The target is a DUF5050 domain-containing protein from Clostridium.

Target sequence: MKVDGTQKQKLSNFSVNSFVPYSGQILAFNSSDNNNLYSIDLKDLSTKRLEVMNGEDMKIFNGTIYFINVTNNRHLSKMTVDLATPKVSFNDFSDYEVNE

Starting nanobody, numbered sequentially along the chain: DVQLQESGGGSVQAGGSLTLSCTASGLDFDNYLMGWYRQAPGKERELIATIIIGGFTLYKDSVQGRFIITRDNTGDNTKSTVTLQMNRLKPEDTAVYYCNTQTFNGEYETWGQGTRVTVSS

Here is the predicted structure of the unmutated complex.
Amino acid sequence: MKVDGTQKQKLSNFSVNSFVPYSGQILAFNSSDNNNLYSIDLKDLSTKRLEVMNGEDMKIFNGTIYFINVTNNRHLSKMTVDLATPKVSFNDFSDYEVNE
Amino acid sequence: DVQLQESGGGSVQAGGSLTLSCTASGLDFDNYLMGWYRQAPGKERELIATIIIGGFTLYKDSVQGRFIITRDNTGDNTKSTVTLQMNRLKPEDTAVYYCNTQTFNGEYETWGQGTRVTVSS
């Protein structure tokens, strides 16, 4: 059993529902791992799971990361990612659905 | 100055193929990524494919296996042409497609003017 076949460069089968460039990395919701939040370092291609969540449709606007929080009735949410810690925080916008 | 030149859009029936091309000049591409975004009518622009030096590619899952991003650098690393080969096109692929280049930290970013792709059923 390959417990950890991780080499930093093994990303060719990484499936994502959405992704954005952010602070020298790519942030992605990984469709191959339950739409959990991952980072991919753009220099060495190393990956890290940043947060257990279920997100879709990530976008960035004016430095703010937005997404659909599937776990919470698909509400529009915004996310703060501190890659140095690391730490992920997010809040749903109250009572609005993004199914427009 | 970074210059982006896009081509290849048009109309095609479902199941067809199109190839988009984007040439970036004026940068040392070793320090930037290039990608394709699209914007369907009434939707926000979304990143669908990206490629960097060394051949790393990433695709939105709705296009993975159908779209192929490739990169060809001219001679001295000061020009880069990125191609998006779009196969087995579906009506939901209808959008304006934009080429983008940016530094890894996002400090410098350039967009193409966009090329329209229409896929009819």
């Amino acid at each position: 059993m390959k417990v950890d076949g991780t080499q930093k460069q093994k990303l060719s089968n990484f499936s994502v529902n959405s992704f954005v460039p952010y602070s020298g990395q790519i942030l992605a919701f990984n469709s191959s791992d339950n739409n959990n939040l991952y980072s991919i370092d753009l220099k060495d291609l190393s990956t890290k799971r940043l947060e257990v969540m279920n997100g879709e449709d990530m976008k960035i606007f004016n430095g703010t990361i937005y997404f659909i929080n599937v776990t919470n009735n698909r509400h529009l949410s915004k996310m703060t990612v501190d890659l140095a810690t690391p730490k992920v925080s997010f809040n749903d916008f109250s009572d609005y659905e993004v199914n427009e | 100055d970074v210059q982006l030149q896009e081509s290849g859009g048009g109309s095609v029936q479902a199941g067809g193929s199109l190839t988009l091309s984007c040439t970036a000049s004026g940068l040392d591409f070793d320090n930037y990524l290039m990608g394709w975004y699209r914007q369907a009518p009434g939707k926000e622009r979304e990143l669908i494919a990206t490629i960097i030096i060394g051949g790393f590619t990433l695709y939105k899952d709705s296009v993975q296996g159908r779209f192929i991003i490739t990169r060809d650098n001219t001679g001295d690393n000061t020009k880069s042409t990125v191609t998006l080969q779009m196969n087995r096109l579906k009506p939901e692929d209808t959008a304006v497609y934009y080429c983008n280049t940016q530094t890894f930290n996002g400090e410098y970013e350039t967009w193409g003017q966009g090329t329209r792709v229409t896929v009819s059923s």

All structures and binding effects here are computed, and none is measured.

## Mutant 1: Q to E at position 102

The binder's Q102, in CDR3, rests against target P21. With E in its place, predicted binding is far weaker than for the parent, here the starting design. The mutant has no reliable bound pose, possibly because a charge is costly beside the nonpolar proline ring. Q102 stays.

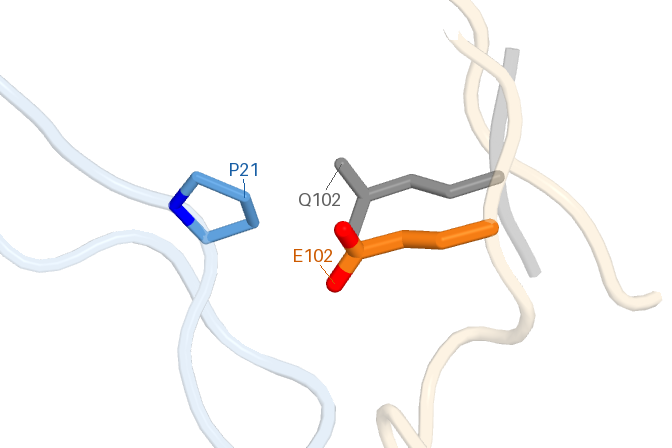
Q to E at position 102, with the old side chain gray, the new one orange and target P21 blue. Dashes in these pictures mark polar contacts in a single prediction; the description keeps to bonds found in a majority of the models.

## Mutant 2: F to W at position 56

F56, in the binder's CDR2, lies on a hydrophobic patch of target L11, I26, I40 and L45. When W is introduced, predicted binding improves. W56 touches I40 and L45 in this model, while binder L58 loses target I26. The larger ring may cover the patch better, though the contacts do not show it. This mutant becomes the parent.

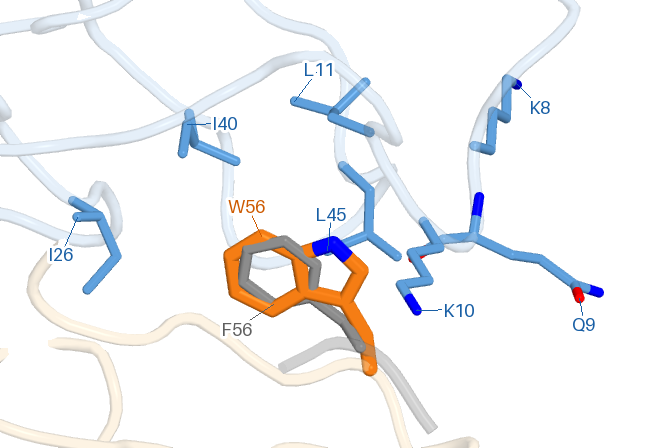
F to W at position 56, with target L11, I26, I40 and L45.

## Mutant 3: F to Y at position 104

The binder's F104, in CDR3, touches target L42 and shares a backbone-to-backbone hydrogen bond with target G24. Against the parent, the Y mutant loses heavily on predicted affinity. No convincing complex emerges, which suggests that the added hydroxyl is poorly accommodated. The swap is dropped.

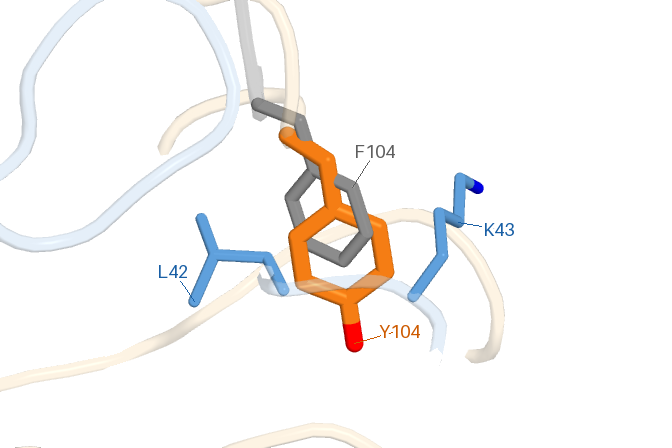
F to Y at position 104, with target L42 and K43.

## Mutant 4: F to S at position 104

The parent's F104 again starts against target G24 and L42. What is modeled here is a swap to small, polar S, and it appears to impair binding severely. The binder cannot be placed with confidence. Serine has the same backbone groups, so the missing ring is the likely cause. F104 stays.

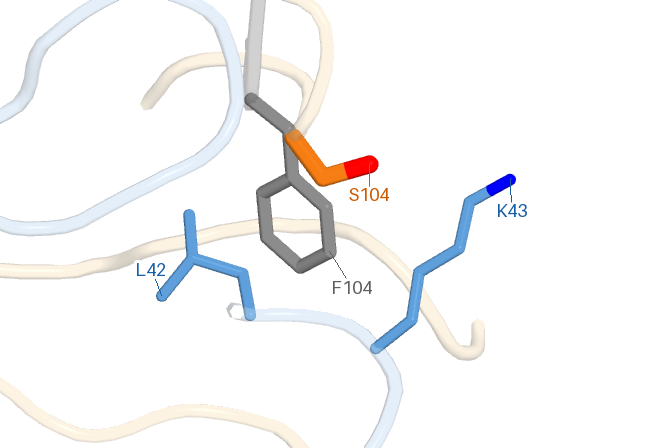
F to S at position 104, with target L42 and K43.

## Mutant 5: T to M at position 50

T50, in the binder's CDR2, sits against the ring of target F19. With M in place, computed binding is much weaker than for the parent. The pose is uncertain, and the long side chain may simply not fit where compact threonine does. T50 is kept.

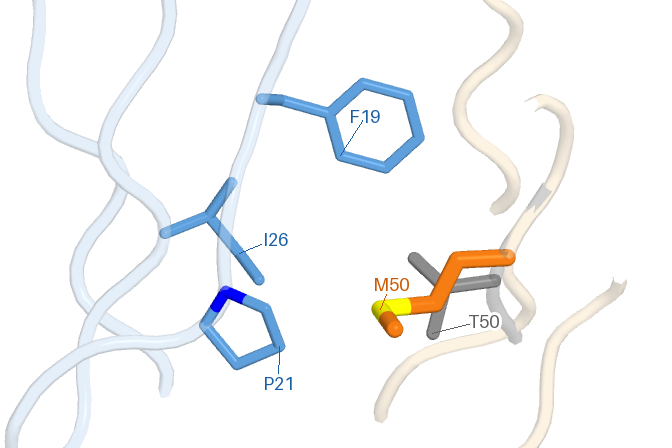
T to M at position 50, with target F19, P21 and I26.

## Mutant 6: W to I at position 56

The parent's W56 covers target I40 and L45. When I is introduced, predicted binding declines sharply, and no dependable pose remains. Since both F and W support a complex, the patch probably needs a broad aromatic face as well as hydrophobicity. W56 stays.

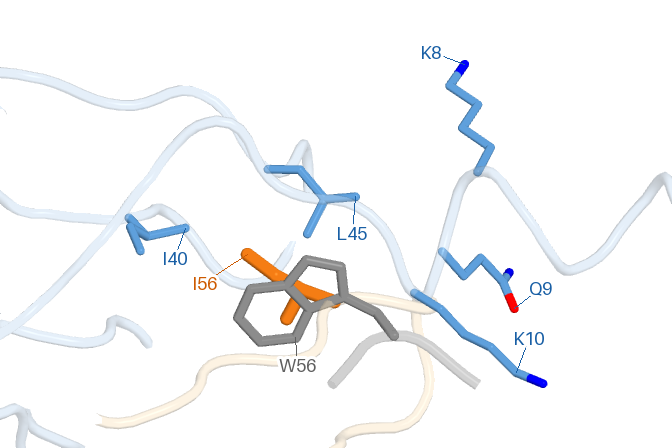
W to I at position 56, with target I40 and L45.

## Mutant 7: L to S at position 33

L33, in the binder's CDR1, contacts target P21 and L42. Against the parent, the S mutant loses on predicted affinity by a wide margin. The binder docks differently, with S33 against target F61. Leucine's nonpolar bulk likely helps anchor the original arrangement, and the parent keeps it.

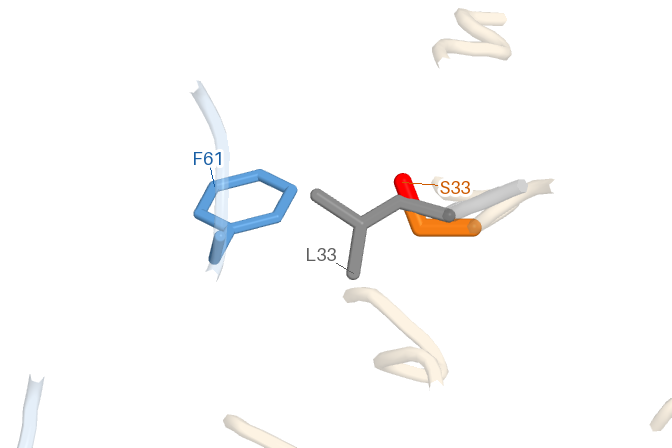
L to S at position 33, with target F61 and the parent overlaid on the mutant's pose.

## Mutant 8: L to I at position 33

This swap replaces the binder's L33, on target P21 and L42, with its isomer. In the model, it appears to impair binding greatly. I33 touches the same two residues, so the contacts do not explain the loss. Branching nearer the backbone may spoil the fit. L33 stays.

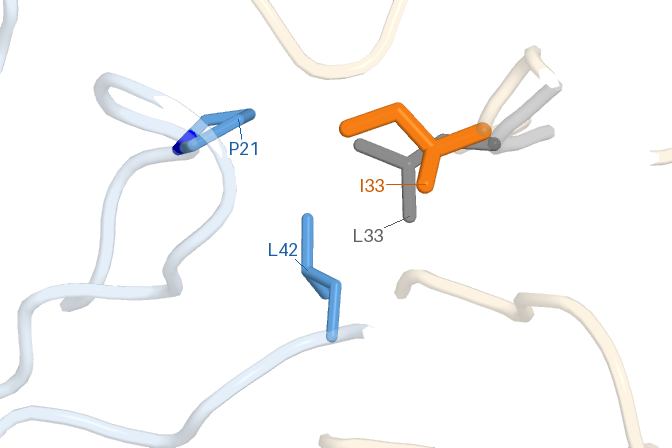
L to I at position 33, with target P21 and L42.

## Mutant 9: N to D at position 31

N31, in the binder's CDR1, makes no lasting contact with the target. With D in place, predicted binding is stronger than for the parent. D31 has no consistent partner either, so direct contacts offer no explanation. Longer-range attraction to target K43 is one possibility. This mutant becomes the parent, carrying D31 and W56.

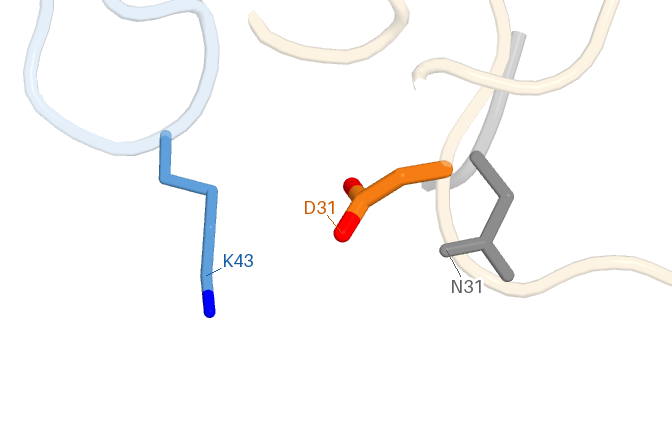
N to D at position 31, with target K43.

## Mutant 10: L to Y at position 58

The binder's L58, in CDR2, nestles against target V16 and F19. When Y is introduced, computed binding falls steeply. No trustworthy pose results, perhaps because the rigid ring and its hydroxyl crowd a nonpolar space that suits leucine. The swap is dropped.

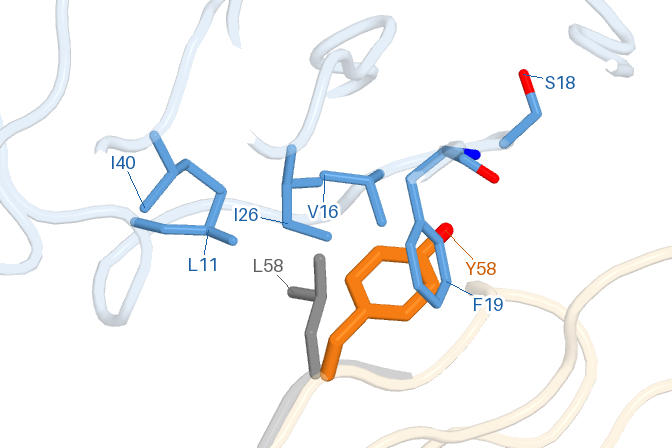
L to Y at position 58, overlaid on the parent's pose, with target V16, F19 and I26.

## Mutant 11: T to S at position 50

This swap removes a methyl group from the binder's T50, which touches target F19. Against the parent, the mutant loses substantially on predicted affinity, and its placement is unresolved. With both smaller S and longer M disfavored, the site seems to select for threonine's size and shape. T50 stays.

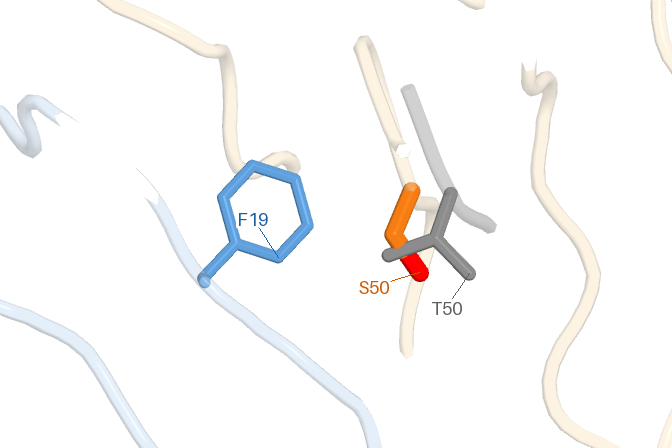
T to S at position 50, with target F19.

## Mutant 12: Y to M at position 59

Y59, in the binder's CDR2, only grazes target V16 and F19. What is modeled here is M, and it appears to weaken binding severely. M59 keeps those light contacts, but neighboring K60 loses its hydrogen bond to the backbone of target N17. Tyrosine may brace this stretch of the binder, and it is retained.

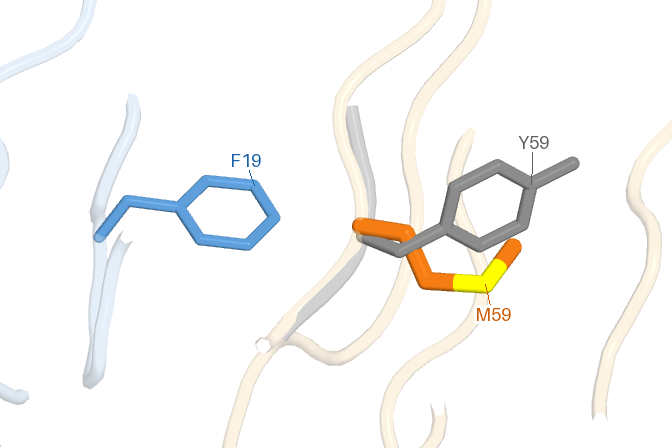
Y to M at position 59, with target F19.

## Mutant 13: F to L at position 104

In the current parent, F104 touches target L42 and K43 and has its backbone bond to target G24. With L in place, predicted binding is weaker, though the loss is milder than with Y or S. L104 keeps G24 and L42 but loses K43. A nonpolar side chain seems to replace the ring only in part. F104 stays.

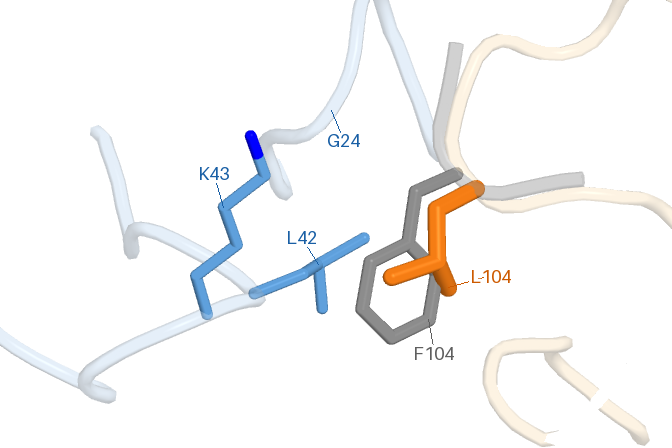
F to L at position 104, with target G24, L42 and K43.

## Mutant 14: I to P at position 52

I52, in the binder's CDR2, brushes target L42 and L45. When P is introduced, predicted binding drops sharply, leaving no well-defined complex. Proline restricts the backbone and removes an amide hydrogen, so it may distort the loop that presents W56. I52 is kept.

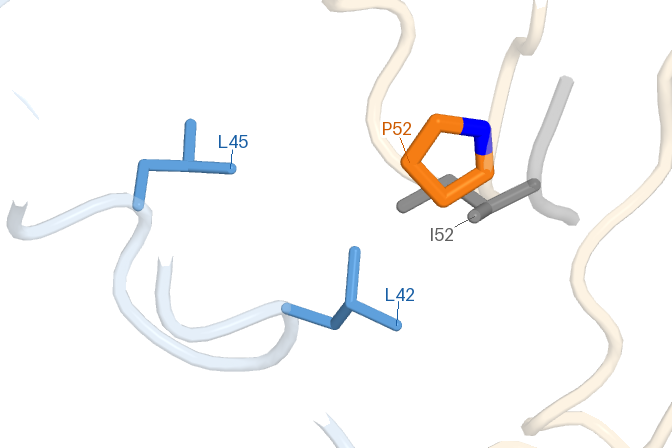
I to P at position 52, with target L42 and L45.

## Mutant 15: Y to N at position 59

The parent's Y59 has only marginal contact with target V16 and F19. Against the parent, the N mutant loses heavily on computed affinity. It has no reliable pose, which fits the idea that the ring gives support a short polar side chain cannot. Y59 stays.

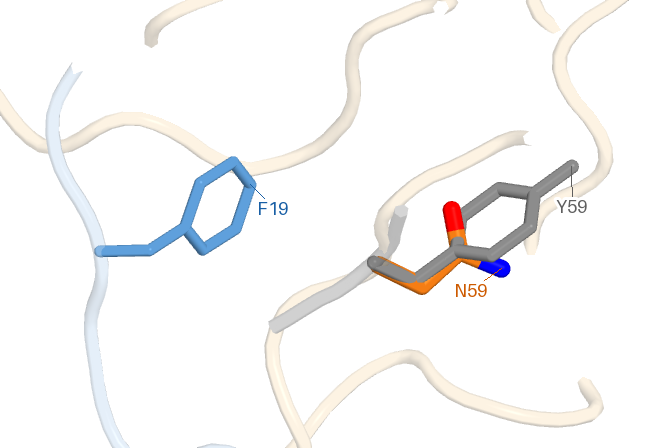
Y to N at position 59, overlaid on the parent's pose, with target F19.

## Mutant 16: Y to Q at position 59

A longer amide now replaces the binder's Y59, at the fringe of target V16 and F19. As modeled, it appears to impair binding greatly. Q59 skims target K10, V16 and F19, and binder K60 gains contact with F19. These additions do not explain the loss, but M, N and Q all lack the aromatic ring, which may be what matters. The swap is dropped.

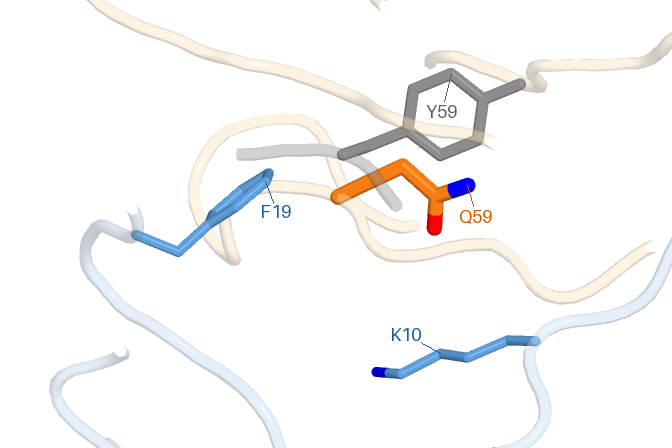
Y to Q at position 59, with target K10 and F19.

## Mutant 17: L to A at position 58

The binder's L58 lies against target V16 and F19. With A in place, predicted binding is far weaker than for the parent, and the bound arrangement is uncertain. Alanine probably underfills the space that tyrosine may crowd. L58 stays.

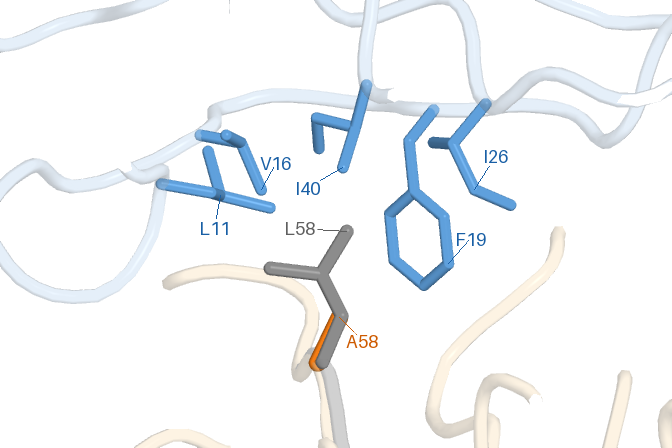
L to A at position 58, overlaid on the parent's pose, with target V16, F19 and I26.

## Final design

The best design carries two swaps, N to D at position 31 and F to W at position 56. It is predicted to bind far better than the start, with moderate confidence in the modeled interface.

Final sequence: DVQLQESGGGSVQAGGSLTLSCTASGLDFDDYLMGWYRQAPGKERELIATIIIGGWTLYKDSVQGRFIITRDNTGDNTKSTVTLQMNRLKPEDTAVYYCNTQTFNGEYETWGQGTRVTVSS

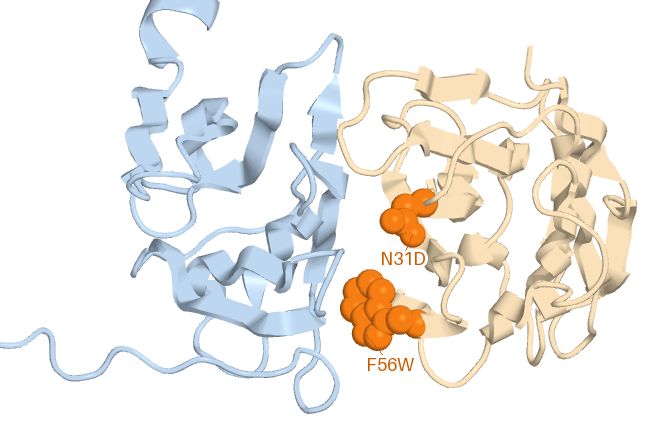
The final complex, with the target pale blue, the binder pale orange, and binder D31 and W56 as orange spheres.

## What this target wants

The predictions favor closely fitted nonpolar side chains on the target's hydrophobic surface. Binder position 56 prefers a large aromatic, with W the best tried; in the final model it reaches target L11 and I26 as well as I40 and L45. Position 104 prefers F, against target L42 and K43. Binder L33 suits target P21 and L42, binder L58 suits target V16 and F19, and compact T50 fits against that same F19.

Hydrogen bonds complete the modeled interface, running from binder K60 to target N17, binder D61 to target V16 and S31, and the binder's F104 backbone to target G24. Binder E44 also touches target K59, and binder L47 touches target F19 and P21. Positions 44, 47, 60 and 61 are never varied, so their preferences are unknown.

The predictions also favor D31, I52 and Y59 in the binder, despite little or no direct contact. They disfavor a negative charge at 102, proline at 52, larger or smaller replacements at 50 and 58, hydroxyl-bearing side chains at 33 and 104, and ring loss at 56, 59 and 104. Even a conservative swap such as L to I at position 33 carries a large predicted cost.